The target is a bacterial protein containing a DUF2318 domain. Its binding site combines a strand with neighboring loops rich in cysteine and glycine, and a 71-residue minibinder meets it mainly through its second and third helices.

Target sequence: MNASGNNPASTPVATNPAPDGTEARDVRIALSELSSTAKFFDYKLSDNKPVRFFVIKSSDGVYRAALDACDTCYHAKKGYHQQGDDMICNNCGLHFHSSQINEVHGGCNPVSLPRTIDGNQLVIKASELETRGRYF

Starting binder: SELKMTEEEMDELIREFEEQLPEVKSAIEFLRLLRDFLEERLDPGSEDYHALNASIQIKFGDMVEEYGLEQ

Structure prediction before any mutation:
């Protein structure tokens, strides 16, 4: 069971109909749902493994996405919480500025989750989540 | 408007931190030592904090990998 601090998860909206009924799908999140407050999501991989990620609009106006995990602390299964513009690892206590997400990698930085903007939606490919299951 | 350390001041702090590394025995011990080091000297949330944290993790990342993932 993956436990995160006090950050409740949202279920991502799956907008592509899956012809075979599998749970692995691209994630589409309306930009209107996103803000400077991180929003956390649960996602179930094709093998039913739960993955947790978050999305935030950093102060530079960029929509950013990362796993609720890092390379060093993922075994503790504690994730991150937010204080101001920082994400704070619940295991090691280090602060990571939200504008560094997707830019600075490794250590206890939140693992980058590639994303694109398609019209008014942030899009995360299912394949990017499928390849990052080892952190859970 | 945030204060910035000079590069010389940054390098001195990195050397000071490096002196503590022979005592470190695990990746989580490294990270908690780094947290304490940064918070004793810099305001969490400052640009200097984020820059030094990133520089130290980049500079010593290979060493952290060698410690493995002991809890």

All structures and outcomes here are computational predictions, not experimental measurements. Each candidate alters the best design so far and is compared with it.

What happens with glutamine in place of Leu31, which packs from the binder's second helix against the target's Thr72, Cys92, Leu94 and Cys108? The candidate scores above the starting design, and the substitution is kept. Glutamine preserves that packing and adds a hydrogen bond to Thr72, probably because it pairs a similar reach with a polar tip.

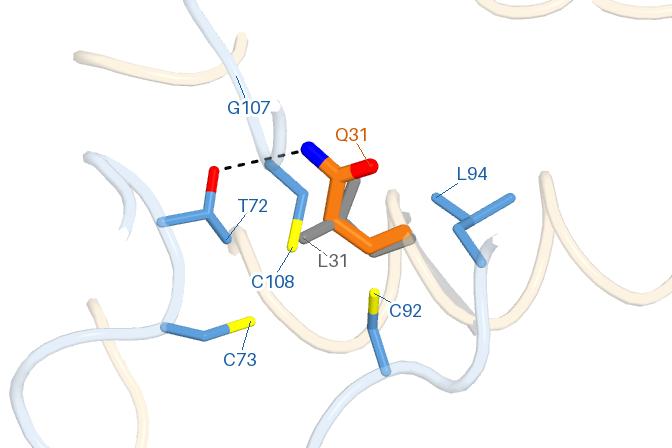
Glutamine in place of Leu31 near the target's Thr72, Cys92, Leu94 and Cys108, with the old side chain gray, the new one orange and target residues blue. Only one of the repeated predictions is pictured each time, with dashes for its possible hydrogen bonds; the text counts only contacts that most of the models share.

How does alanine fare in place of Leu69, a loop residue resting on the target's Thr72, Tyr74 and His75? It scores below the best design so far, so leucine stays. Alanine makes no lasting contact, its methyl group presumably being too short to reach this patch.

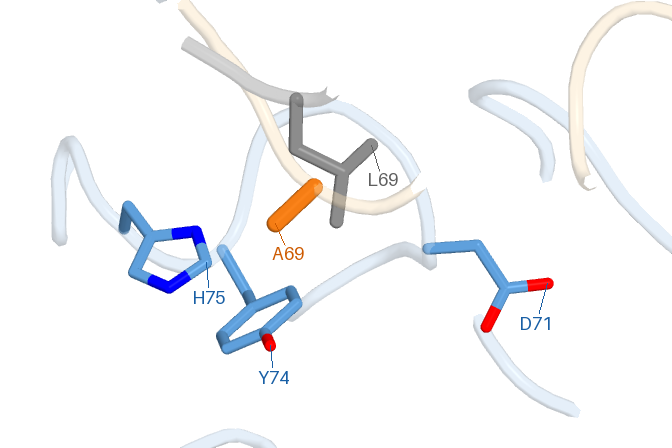
Alanine in place of Leu69 near the target's Asp71, Tyr74 and His75, with the old binder laid onto the new pose.

In the third helix, His50 hydrogen-bonds to the target's Asp86, packs against His97 and bonds through its backbone to Gln100. What does arginine do in its place? The calculation favors it, and it is carried forward. The Asp86 bond disappears while the other contacts remain. Elsewhere, the binder's Gln57, Ile58 and Phe60 settle against the target's Phe96, Val104 and Gly107 respectively, although Leu69 leaves Thr72 and His75. The gain may come from a better seating of this helix.

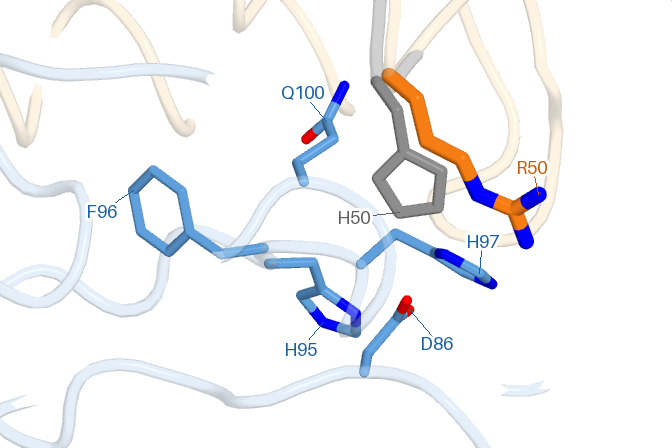
Arginine in place of His50 near the target's Asp86, His97 and Gln100.

What about lysine in place of Arg32, a second-helix residue that hydrogen-bonds to the target's Asn91 and its backbone, packs against Cys92 and lies near the like-charged Lys78? This candidate scores far below and is dropped. Only the Cys92 contact survives, suggesting that arginine's branched, hydrogen-bonding head matters more than its charge.

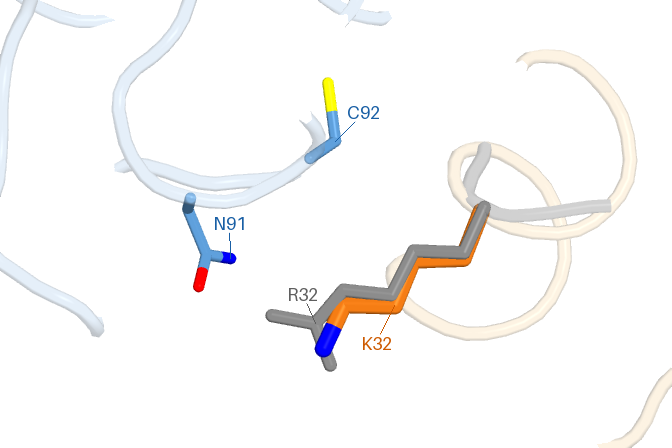
Lysine in place of Arg32 near the target's Asn91 and Cys92.

Gly61, in the third helix, has no steady contact with the target. What follows from asparagine in its place? The calculation strongly disfavors it, and glycine stays. Asparagine bonds to the backbone of the target's Gly107, but the binder's Gln57 and Phe60 lose their packing, and its Glu65 nears the target's like-charged Asp71. A side chain here may push the helix out of position.

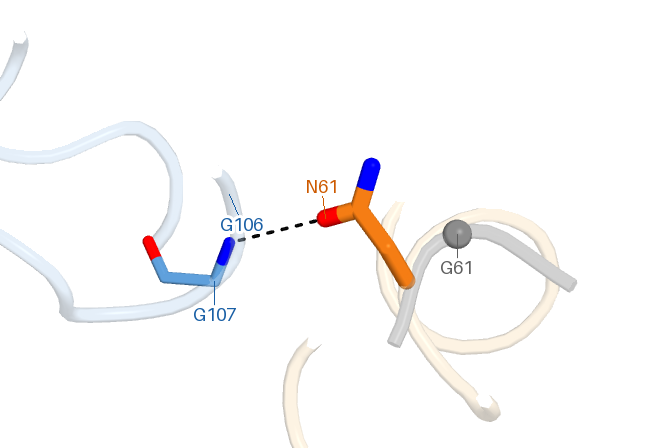
Asparagine in place of Gly61 near the target's Gly106 and Gly107.

How does the second helix respond to valine in place of Ile28, which packs against the target's Cys92? The candidate falls far below the best design so far and is set aside. Valine only grazes the target's Thr72, Cys73 and Asn91, and some third-helix packing is lost. Isoleucine's extra carbon seems necessary for a close fit.

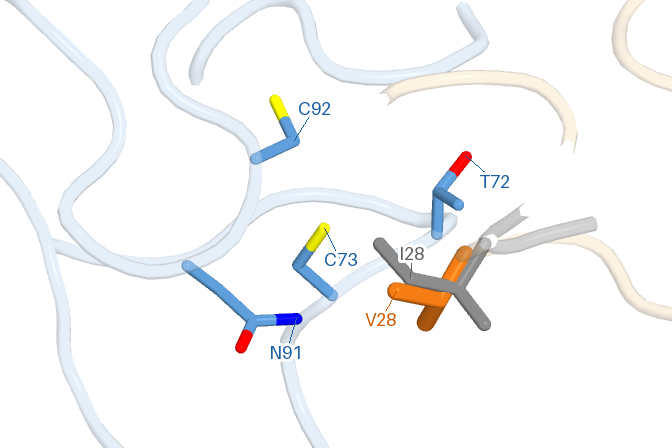
Valine in place of Ile28 near the target's Thr72, Cys73, Asn91 and Cys92.

Next door, Ala27 just brushes the target's Thr72. What comes of glutamine in its place? It is strongly disfavored, so alanine remains. The calculation finds no reliable bound arrangement, which leaves crowding by the longer side chain as only a guess.

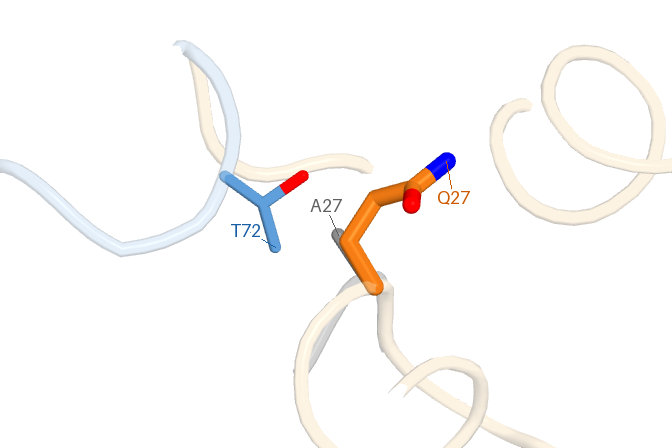
Glutamine in place of Ala27 near the target's Thr72.

What if aspartate in place of Glu29, a second-helix residue with no steady target contact, accompanies glutamine in place of Ile58, which packs from the third helix against the target's Val104? The pair scores far below, and neither is kept. Aspartate also has no steady contact and glutamine still meets Val104, while the binder's Gln57 and Phe60 lose their packing. Aspartate generally suits helices less well than glutamate, but the two effects cannot be separated.

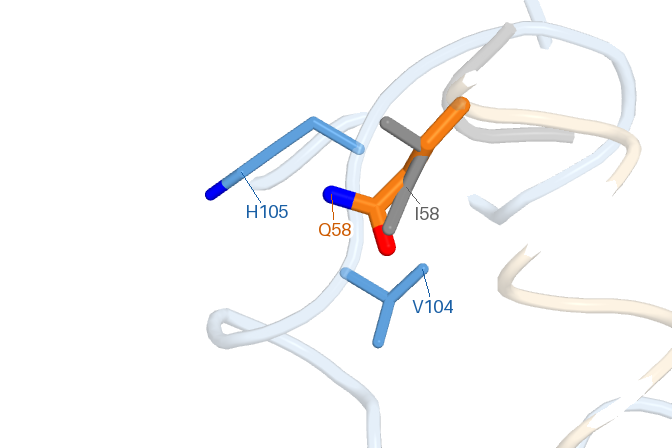
Glutamine in place of Ile58 near the target's Val104 and His105.

Arg50 packs against the target's His97 and bonds through its backbone to Gln100. How does tryptophan in its place compare? It scores far below, and arginine stays. Tryptophan keeps both contacts and also packs against Gln100, yet the binder's Phe60 leaves the target's Gly107. The rigid ring may seat the helix less well than a flexible chain.

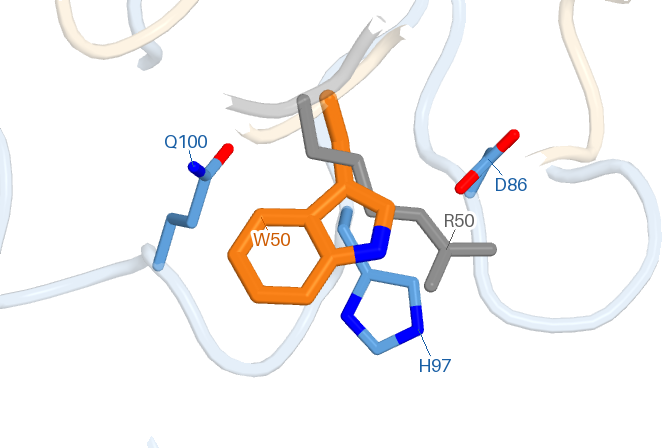
Tryptophan in place of Arg50 near the target's Asp86, His97 and Gln100.

What is the effect of serine in place of Gln31, which bonds to the target's Thr72 and packs against it, Cys92, Leu94 and Cys108? The calculation strongly disfavors the candidate, so glutamine is retained. Serine touches only Cys92. Polarity apparently helps here only on a side chain long enough to span the site.

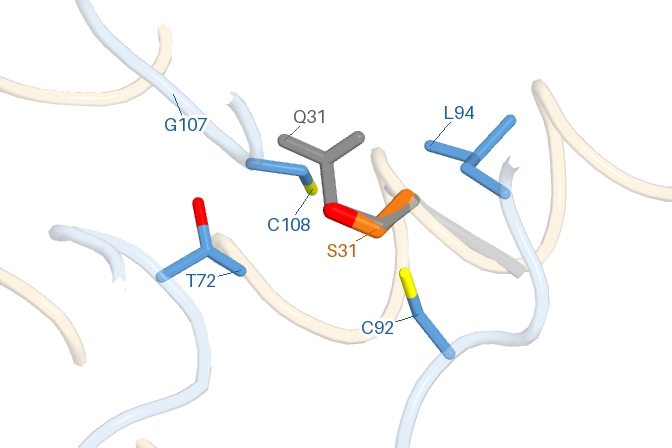
Serine in place of Gln31 near the target's Thr72, Cys92, Leu94 and Cys108.

Arg35, in the second helix, bonds to the backbone of the target's Cys92 and lies across Gly93 and Leu94. What does lysine do in its place? It scores far below and is discarded. Lysine keeps the local packing and the charge but misses the backbone bond, a likely source of the drop.

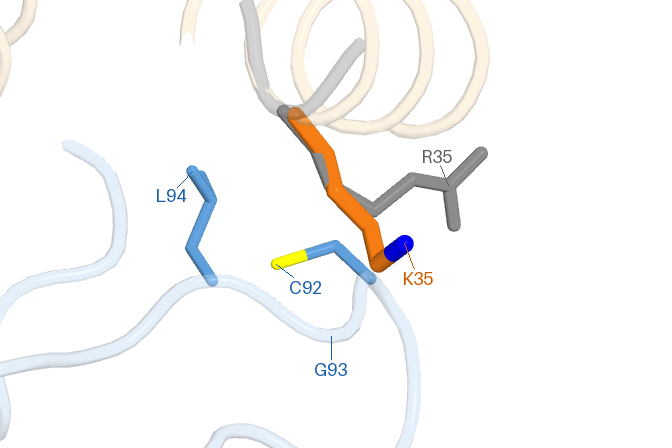
Lysine in place of Arg35 near the target's Cys92, Gly93 and Leu94.

How does glutamine fare in place of Tyr49, a third-helix residue that packs against the target's His95 and bonds to its backbone? It is heavily disfavored, and tyrosine stays. No trustworthy complex emerges, perhaps because glutamine cannot reproduce a flat ring and a well-placed hydroxyl together.

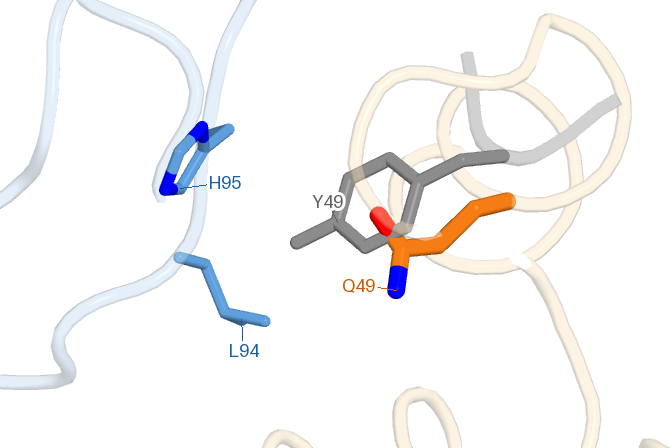
Glutamine in place of Tyr49 near the target's Leu94 and His95.

And serine in place of Arg50, with its His97 packing and backbone bond to Gln100 on the target? This candidate scores far below and is not kept. The backbone bond survives, but the His97 contact goes, and the binder's Gln57 loses both its packing and its bond to the target's Cys108 backbone. Serine is probably too short to support this end of the helix.

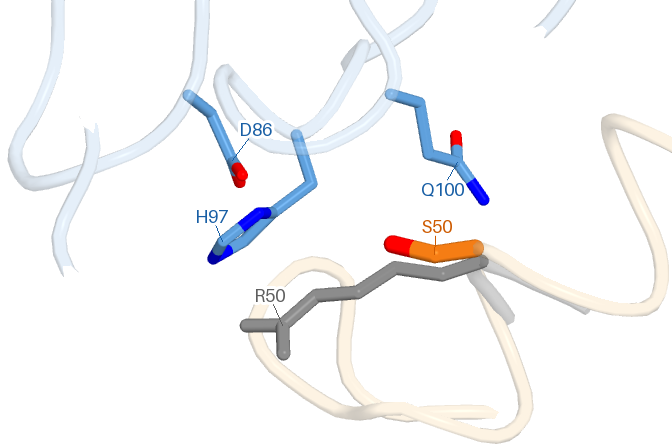
Serine in place of Arg50 near the target's Asp86, His97 and Gln100.

One turn along, Asn53 bonds to the backbone of the target's His95. What results from serine in its place? The calculation strongly disfavors it, leaving asparagine in the design. The bound arrangement becomes uncertain, possibly because the shorter side chain cannot reach the strand.

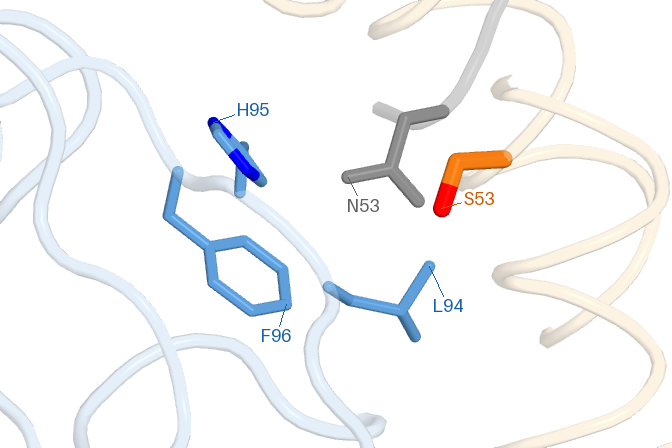
Serine in place of Asn53 near the target's Leu94, His95 and Phe96.

What happens with histidine in place of Arg35, which bonds to the target's Cys92 backbone and covers Gly93 and Leu94? The candidate scores far below, so arginine remains. Histidine packs against these same residues without making the bond. As with lysine, packing alone seems insufficient.

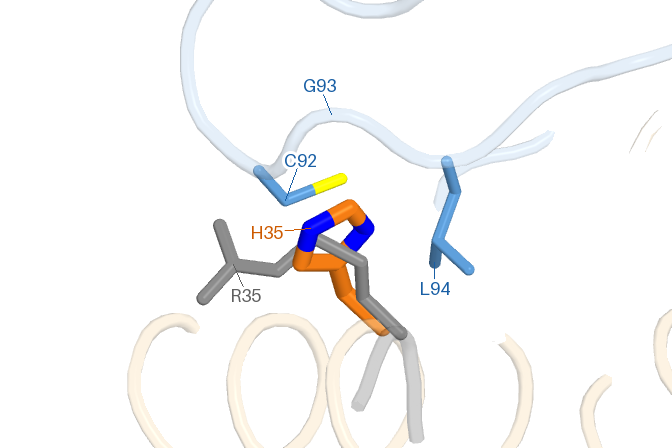
Histidine in place of Arg35 near the target's Cys92, Gly93 and Leu94.

Leu38, in the second helix, only skims the target's Leu94. How does methionine in its place compare? It scores far below and is dropped. Methionine touches Leu94 just as lightly, while the binder's Phe60 leaves the target's Gly107 and its Ala27 and Val64 meet Thr72. These shifts do not clearly explain so large a drop.

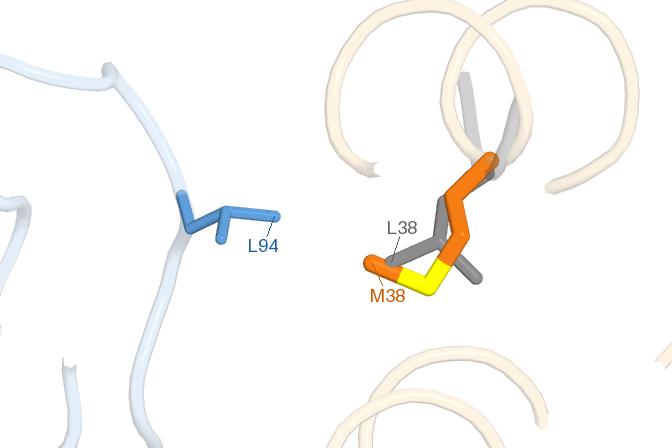
Methionine in place of Leu38 near the target's Leu94.

What if tryptophan in place of Leu34, which packs from the second helix against the target's Leu94, accompanies glutamine in place of Ile58, which rests on the target's Val104? The calculation favors the pair, and both are kept. Each new residue retains its partner. The binder's Gln57 gains a backbone-to-backbone bond with the target's Gly107, while Gln31 stops packing against Cys92 and Cys108. Tryptophan may cover Leu94 more fully, but neither substitution is tested alone, so the credit belongs to the pair.

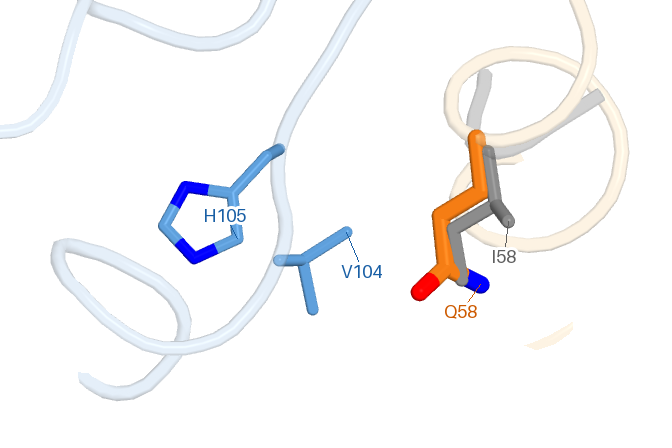
Glutamine in place of Ile58 near the target's Val104 and His105.

This candidate, carrying Gln31, Trp34, Arg50 and Gln58, is the best overall. It scores far above the starting design, and its interface is predicted with confidence.

Final binder: SELKMTEEEMDELIREFEEQLPEVKSAIEFQRLWRDFLEERLDPGSEDYRALNASIQQKFGDMVEEYGLEQ

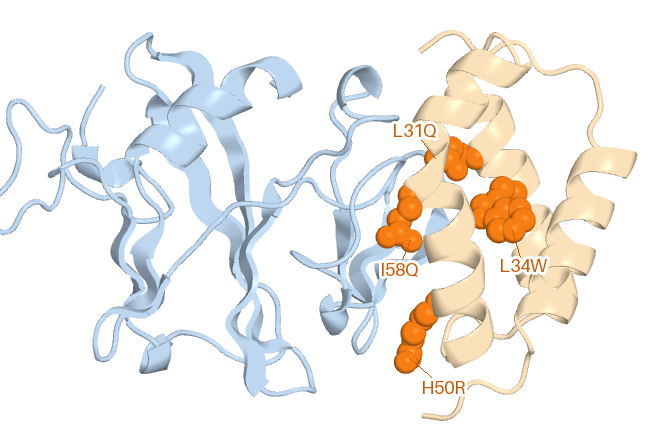
The whole final complex, with the target pale blue, the binder pale orange and side chains that differ from the start as orange spheres.

For this target, the predictions favor precise hydrogen bonds, many to exposed backbone, surrounded by close packing. On the binder's second helix, that means arginines at 32 and 35 for the target's Asn91 and Cys92, isoleucine at 28 against those same residues, and a long polar glutamine at 31 for Thr72. On the third helix, it means tyrosine at 49 and asparagine at 53 for the target's His95 backbone, a long flexible arginine at 50 against His97, and Gln57 and Phe60 against the target's loop around Gly107. Tryptophan at 34 over the target's Leu94 and glutamine at 58 beside Val104 are supported as a pair.

The predictions disfavor shortening the binder's side chains at 28, 31, 50, 53 or 69, enlarging Ala27 or Gly61, replacing Leu38 with methionine, and treating lysine as equivalent to arginine. They also warn against judging a substitution by its own contacts alone, since many disfavored candidates lose the packing of the binder's Phe60 against the target's Gly107, even when the change lies on another helix.